Interviewer: Which surface of the target does the binder cover?

Designer: Mainly a helix bearing aromatic, aliphatic and charged side chains, along with neighbouring loops. The target is a Clostridia MntA family adenylyltransferase, the antitoxin of a type VII toxin-antitoxin system.

Interviewer: The target sequence is: YMMNNTEIIKVIHDIFTRDDIDACYIFGSFLTSRFTEQSDIDIAIVGNIELEDRLYIEGILEEKLNRSIDLVNIEELPKNIQLQIVSRNKKIIFKENENTDRYLYELDTWYKEDYPFWLKLQREMGYEVQ

The starting minibinder is: HEGSLRAALRFIRGLAASDSPDDQRFLRRIRENPDFGAAFFVDPVNADNPLTPEGKAELHALAKAMVLRVLAEVS

Modelled complex:
Amino acid sequence: YMMNNTEIIKVIHDIFTRDDIDACYIFGSFLTSRFTEQSDIDIAIVGNIELEDRLYIEGILEEKLNRSIDLVNIEELPKNIQLQIVSRNKKIIFKENENTDRYLYELDTWYKEDYPFWLKLQREMGYEVQ
Amino acid sequence: HEGSLRAALRFIRGLAASDSPDDQRFLRRIRENPDFGAAFFVDPVNADNPLTPEGKAELHALAKAMVLRVLAEVS
Repeated sequence: YMMNNTEIIKVIHDIFTRDDIDACYIFGSFLTSRFTEQSDIDIAIVGNIELEDRLYIEGILEEKLNRSIDLVNIEELPKNIQLQIVSRNKKIIFKENENTDRYLYELDTWYKEDYPFWLKLQREMGYEVQ
Repeated sequence: HEGSLRAALRFIRGLAASDSPDDQRFLRRIRENPDFGAAFFVDPVNADNPLTPEGKAELHALAKAMVLRVLAEVS
């Protein structure tokens, strides 16, 4: 029996319903045509969870979902990846509070001021980017 | 790698030659804050998070040295 996407989302939602998580996004192949039974589930959070707790949560999710989980603090990712995650807006949890307001404001500032130059640099380096 | 230095040089030269006020402001920002410049050039497309804190510090230092060298060539 393979769990459907709605069931996967509910499991993730229930695990990340906690005071120290301000937002939870799914990214990567999930909810795309590339997602298979062998695909990882990539999860990015806004919040302050220690590494030990992240590893514990990954273990629980891997057992419940029977697949590999990649759980990261969103701010540890490159800014362009953060922008892609937020822009796709596949959020499971999102609390309107000081932390999410600050995070989104800072990311928007990077998009307005730095992203055009970041694109130019990537093209100079020979990378194909949007 | 060596391609990164050449690309950085082309990028900075492009800013320096531009009539755009935005380009000149961005170039000035890099000149005035080499740590910003280093972070900007280290932040690549790939999403891997494999580096230790020591490895990240080394990469940042190399990028900063590259930024300073490129800025000297353009001045």

How should we read the comparisons?

Designer: All structures and changes in binding are computed, not measured. Each round mutates the best design so far, called the template. The binder has 75 residues, and every target residue we discuss is numbered 76 or higher.

Interviewer: How does p.Phe11Arg + p.Asp22Ile fare?

Designer: Phe11, on binder helix 1, rests against target Phe117, Lys120 and Leu121, while Asp22 on helix 2 grazes Phe117. The pair is predicted to weaken binding. No reliable bound arrangement emerges, possibly because arginine brings positive charge onto a greasy patch beside a lysine.

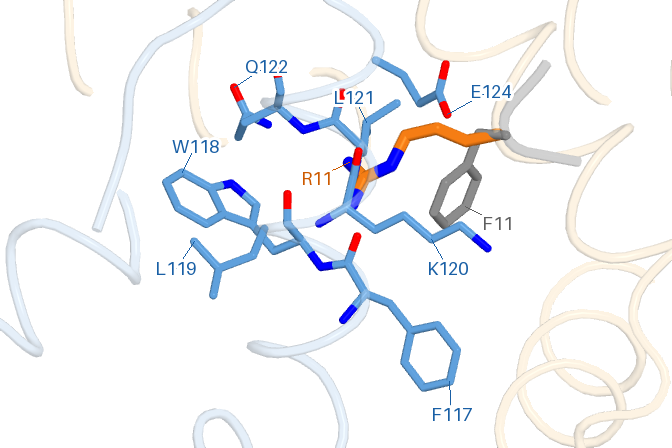
Here p.Phe11Arg is overlaid on the template's pose near Phe117, Lys120 and Leu121, with the old side chain gray, the new one orange and target residues blue. Here and below, any dashes link polar atoms that lie close in one sampled model; some don't hold up in repeat predictions, and the text doesn't count them.

Interviewer: What about p.Arg10Pro + p.Pro44Val?

Designer: Arg10 on helix 1 forms a salt bridge with target Glu124 and hydrogen bonds to its backbone. Pro44 on helix 3 only brushes Trp118 and Gln122. This variant comes out ahead in the prediction and becomes the template. Pro10 has no stable target contact, but Val44 nestles against Trp118, Leu121, Gln122 and Tyr127, and binder Asp43 gains a hydrogen bond to Trp118. The added packing may outweigh the lost salt bridge, though neither mutation is isolated.

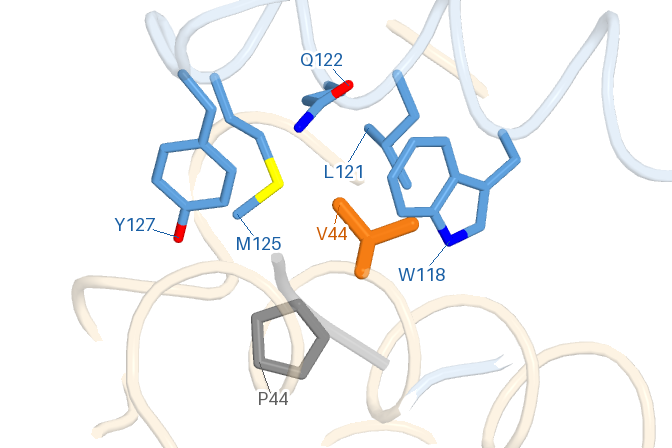
The p.Pro44Val site is shown with target Trp118, Leu121, Gln122 and Tyr127.

Interviewer: What happens with p.Phe11Glu + p.Leu15Lys?

Designer: Both original helix 1 residues lie against target Phe117, with Phe11 also reaching Lys120 and Leu121. The change is predicted to be very damaging. The binder has no dependable placement, probably because two charged groups make poor partners for an aromatic ring.

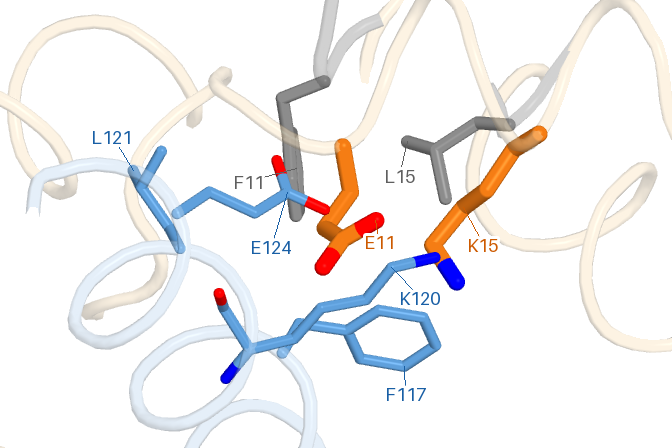
The mutations p.Phe11Glu + p.Leu15Lys are superimposed on the template's pose beside target Phe117, Lys120 and Leu121.

Interviewer: And p.Ser4Val + p.Phe26Arg?

Designer: Ser4, in the binder's opening loop, skims target Met125, and Phe26 on helix 2 leans on Asp114 and Phe117. This is expected to hurt badly, and the bound structure is uncertain. Arginine could in principle pair with Asp114, but that seems a poor exchange for ring packing.

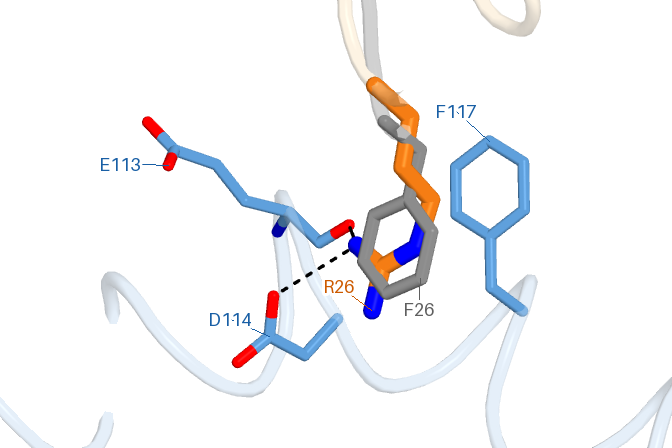
The p.Phe26Arg site appears with target Glu113, Asp114 and Phe117.

Interviewer: Suppose the combination is p.Ser4Val + p.Asp22Glu?

Designer: Ser4 and Asp22 make only glancing contact, with target Met125 and Phe117 respectively. The variant comes out behind in the prediction. Val4 now sits against Met125 and Glu22 remains peripheral, so the contacts don't explain the loss.

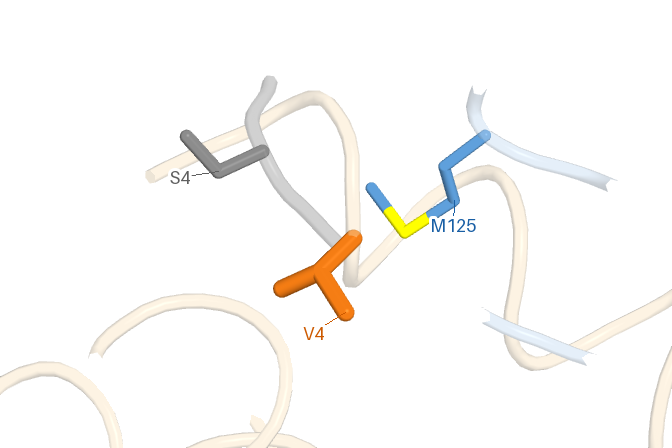
This view shows p.Ser4Val beside target Met125.

Interviewer: What does p.Phe11Arg + p.Phe26Val do?

Designer: These two binder rings meet target Phe117 from different helices. Replacing both is predicted to weaken binding sharply. No convincing complex results, plausibly because neither a charged arginine nor a short valine supplies a ring's broad nonpolar face.

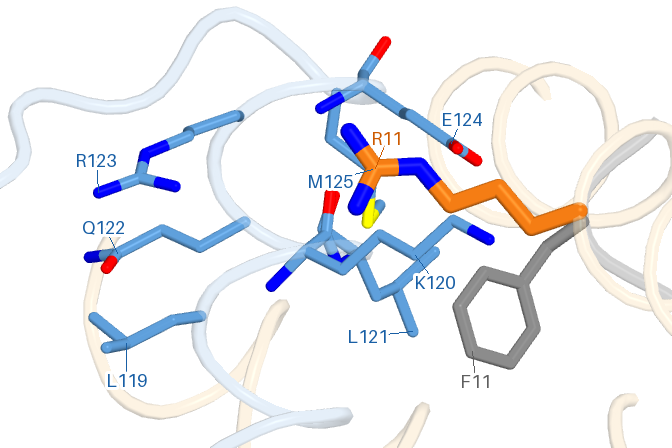
Laid onto the template's pose, p.Phe11Arg appears near target Lys120, Leu121 and Glu124.

Interviewer: How about p.Asp48Asn by itself?

Designer: Asp48 on helix 3 rests against target Tyr127. The mutation is predicted to strengthen binding and is carried forward. Asn48 keeps that contact and adds a hydrogen bond to Gln122, while binder Ser4 gains one to Tyr127. The amide is about the same size as the carboxylate, but it is neutral and can donate hydrogen bonds, which likely suits this spot.

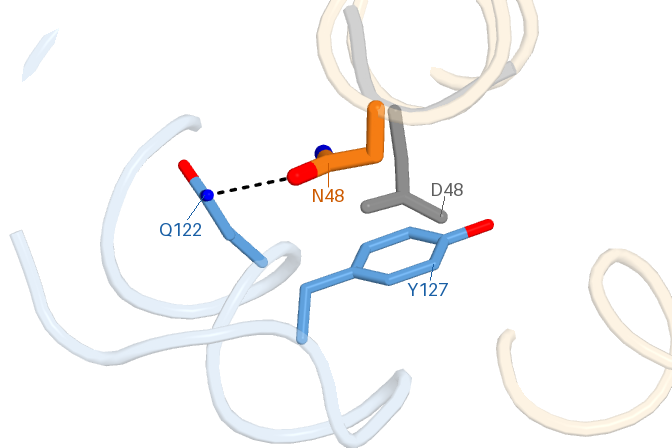
Target Gln122 and Tyr127 are drawn around p.Asp48Asn.

Interviewer: Where does p.Asp23Ser + p.Phe36Val land?

Designer: Asp23 on helix 2 lightly touches target Phe117 and Lys120, and Phe36 on helix 3 lies against Asp114. The pair is expected to hurt. Ser23 only grazes Phe117, and Val36 makes no lasting target contact, perhaps because it is too short to reach.

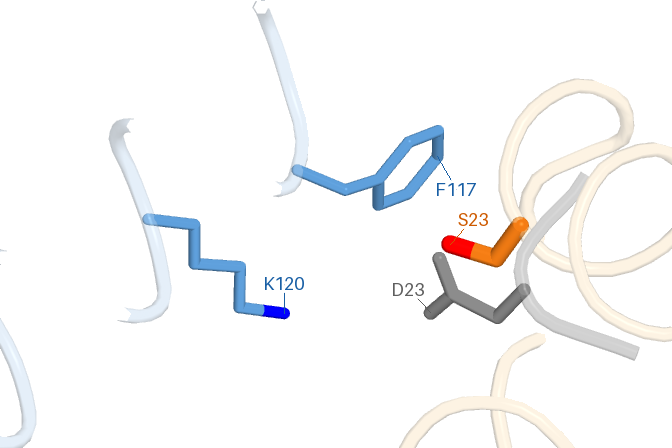
The p.Asp23Ser site is shown near target Phe117 and Lys120.

Interviewer: What of the round with p.Phe26Asp + p.Asn48Asp?

Designer: Phe26 covers target Asp114 and Phe117, while Asn48 bonds to Gln122 and touches Tyr127. This falls far behind in the prediction, with no trustworthy pose. Besides undoing the favorable amide, it swaps a ring for an acid near Asp114, where repulsion may add to the cost.

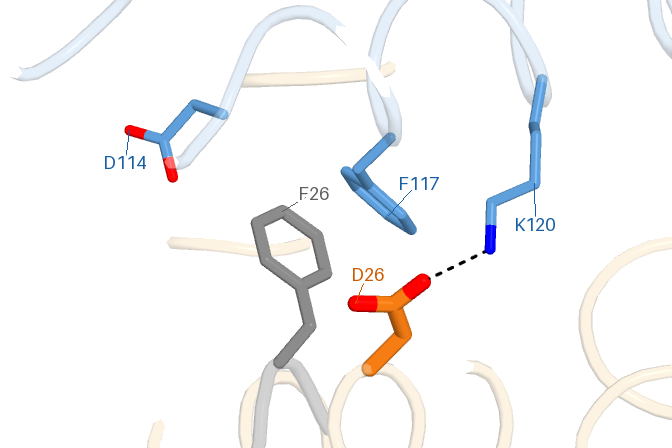
Target Asp114, Phe117 and Lys120 accompany p.Phe26Asp.

Interviewer: And p.Phe36Leu + p.Phe41Asn?

Designer: From helix 3, Phe36 meets target Asp114 and Phe41 meets Leu121. The combination is predicted to be severely damaging. Leu36 has no persistent target contact, Asn41 touches Leu121 and Met125, and binder Asp43 loses its hold on Pro78 and Lys79. A polar amide among greasy neighbours may be costly, but either mutation could contribute.

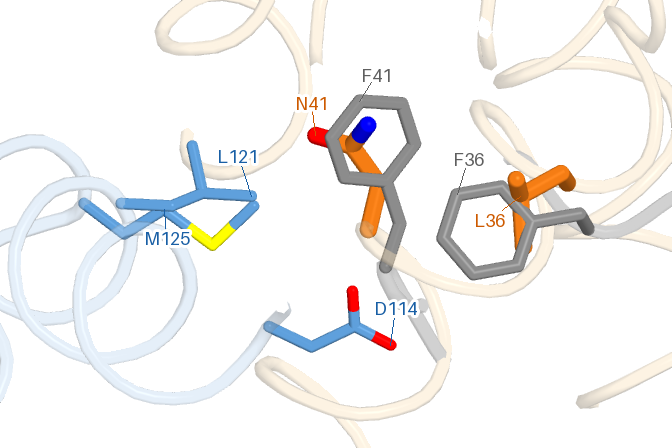
The pair p.Phe36Leu + p.Phe41Asn appears with target Asp114, Leu121 and Met125.

Interviewer: What does p.Phe11Ala do alone?

Designer: It removes the ring lying across target Phe117, Lys120 and Leu121, and is predicted to weaken binding greatly. Ala11 scarcely reaches Leu121 and Glu124, and binder Val44 loses packing against Gln122 and Tyr127. Since no charge is introduced, this suggests that the ring's bulk matters in itself.

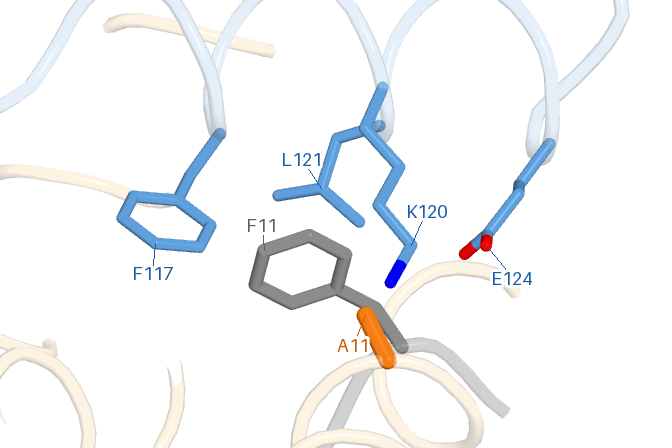
The p.Phe11Ala site is shown among target Phe117, Lys120, Leu121 and Glu124.

Interviewer: How does p.Phe41Ile + p.Val45Trp compare?

Designer: Phe41 contacts target Leu121, while Val45, a turn further along helix 3, only skims Met125 and Tyr127. The pair is predicted to be advantageous and joins the template. Ile41 retains Leu121 and Trp45 settles against Met125, although binder Ser4 loses its bond to Tyr127. Isoleucine may preserve the nonpolar contact while the large indole extends it, but their effects cannot be separated.

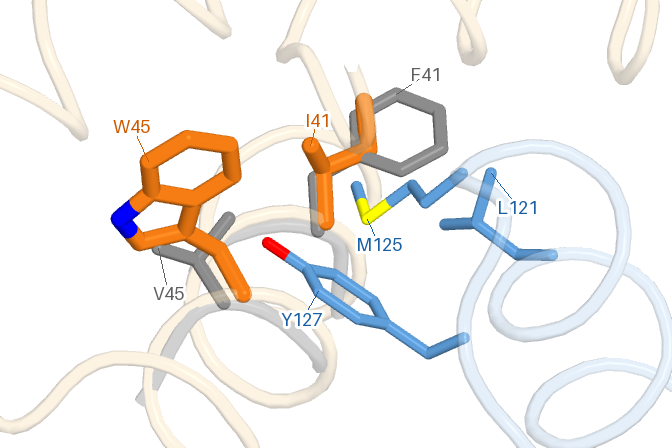
Target Leu121, Met125 and Tyr127 are drawn with p.Phe41Ile + p.Val45Trp.

Interviewer: What about p.Phe11Trp + p.Leu15Gly?

Designer: Phe11 still spans target Phe117, Lys120 and Leu121, and Leu15 also meets Phe117. The variant comes out behind in the prediction. Trp11 keeps Lys120 and Leu121, but neither new residue holds Phe117. That lost packing could be responsible, and glycine may also loosen helix 1.

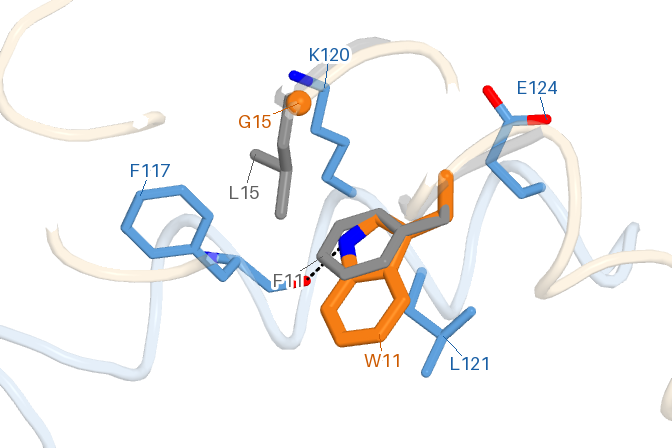
This view shows p.Phe11Trp + p.Leu15Gly near target Phe117, Lys120 and Leu121.

Interviewer: And p.Ser4Val + p.Asn49Tyr?

Designer: Both sit in binder loops, where Ser4 brushes target Met125 and Asn49 hydrogen bonds to Tyr127. Together the mutations are expected to hurt. Val4 rests on Met125, and Tyr49 lies against Tyr127 without the hydrogen bond. That may be a poor trade, though Val4 also features in earlier unfavorable pairs.

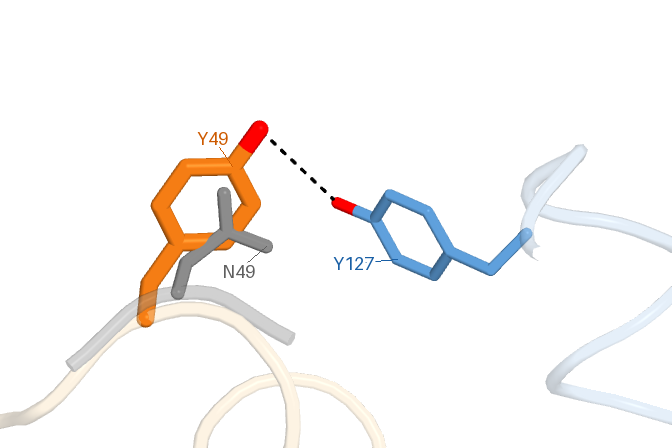
The p.Asn49Tyr site appears beside target Tyr127.

Interviewer: What follows from p.Phe26Ser + p.Arg29Pro?

Designer: On helix 2, Phe26 contacts target Asp114 and Phe117, and Arg29 forms a salt bridge with Asp114. Binding is predicted to weaken drastically, and the binder cannot be placed with confidence. Serine lacks the ring, while proline lacks the charge and may distort the helix.

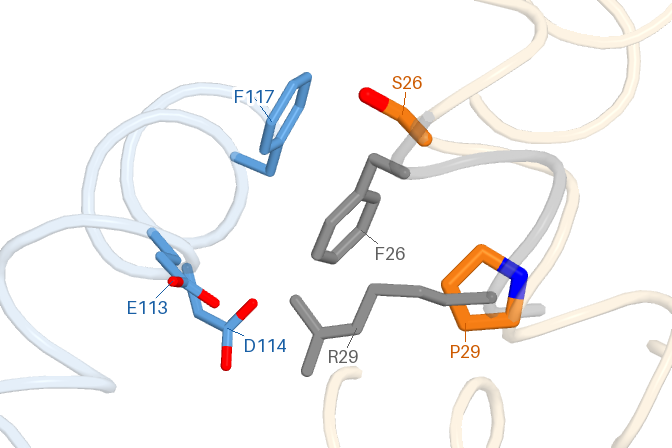
Target Glu113, Asp114 and Phe117 are shown with p.Phe26Ser + p.Arg29Pro.

Interviewer: How does p.Asp23Thr + p.Ala47Arg turn out?

Designer: In this template, Asp23 forms a salt bridge with target Lys120, and Ala47 on helix 3 tucks against Pro78 and Trp118. The pair is predicted to be damaging. Thr23 meets Phe117 instead, and Arg47 adds contacts with Asn80 and Ile81. Those additions may not repay the lost salt bridge and the cost of confining a long, charged side chain.

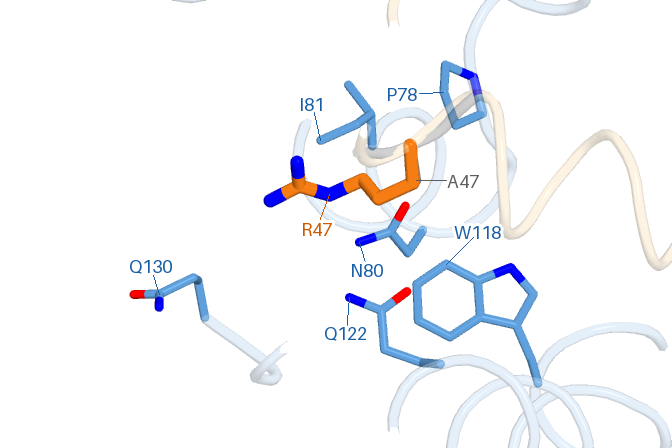
The p.Ala47Arg site is drawn with target Pro78, Asn80, Ile81 and Trp118.

Interviewer: And p.Asp22Pro + p.Ile41Lys?

Designer: Asp22 hardly reaches target Phe117, while Ile41 presses on Leu121. This is expected to hurt. Pro22 and Lys41 keep those same contacts, but binder Asn48 loses its bond to Gln122. A charge beside Leu121, or a proline in helix 2, could be the cause.

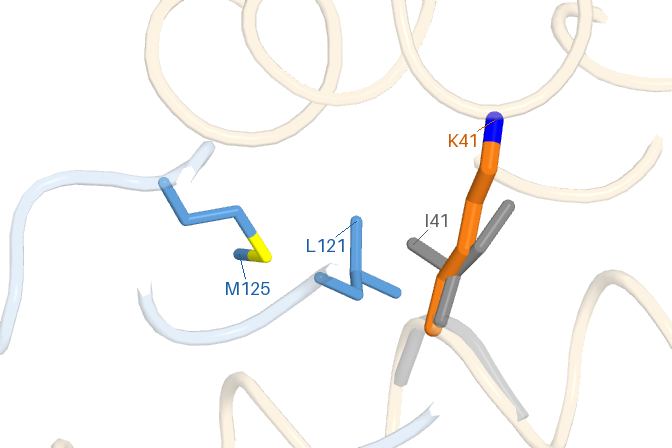
This view shows p.Ile41Lys with target Leu121 and Met125.

Interviewer: Which design ranks highest overall?

Designer: The one carrying p.Arg10Pro + p.Phe41Ile + p.Pro44Val + p.Val45Trp + p.Asp48Asn. It comes out far ahead of the start in the prediction, with a confidently modelled interface.

Its sequence is: HEGSLRAALPFIRGLAASDSPDDQRFLRRIRENPDFGAAFIVDVWNANNPLTPEGKAELHALAKAMVLRVLAEVS

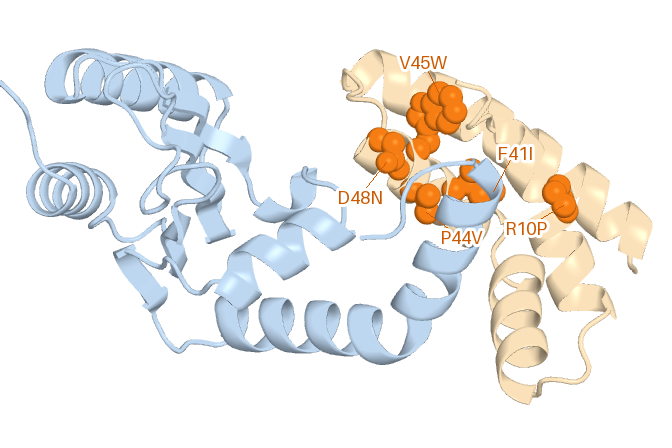
The whole final complex shows the target in pale blue and the binder in pale orange, with side chains that differ from the start as orange spheres.

Interviewer: So what does this target want from a binder?

Designer: The predictions favor a nonpolar surface over target Phe117, Trp118, Leu121 and Met125. On the binder, that means phenylalanines at 11 and 26 with Leu15 around Phe117, and hydrophobic side chains at 41, 44 and 45 further along the target helix. Phe40 sits centrally too, although no mutation tests it.

Around that core, they favor matched polar partners: Asp23 for target Lys120, Arg29 for Asp114, Asp43 for Trp118 and the Lys79 backbone, and neutral amides at 48 and 49 for Gln122 and Tyr127.

They disfavor charged or small residues at 11, 15 and 26, polar ones at 41, and shrinking Phe36. Extra contacts at the rim, as from Val4 or Arg47, need not improve predicted binding. The evidence is cleanest for Phe11 and Asn48, because the other mutated positions change only in pairs.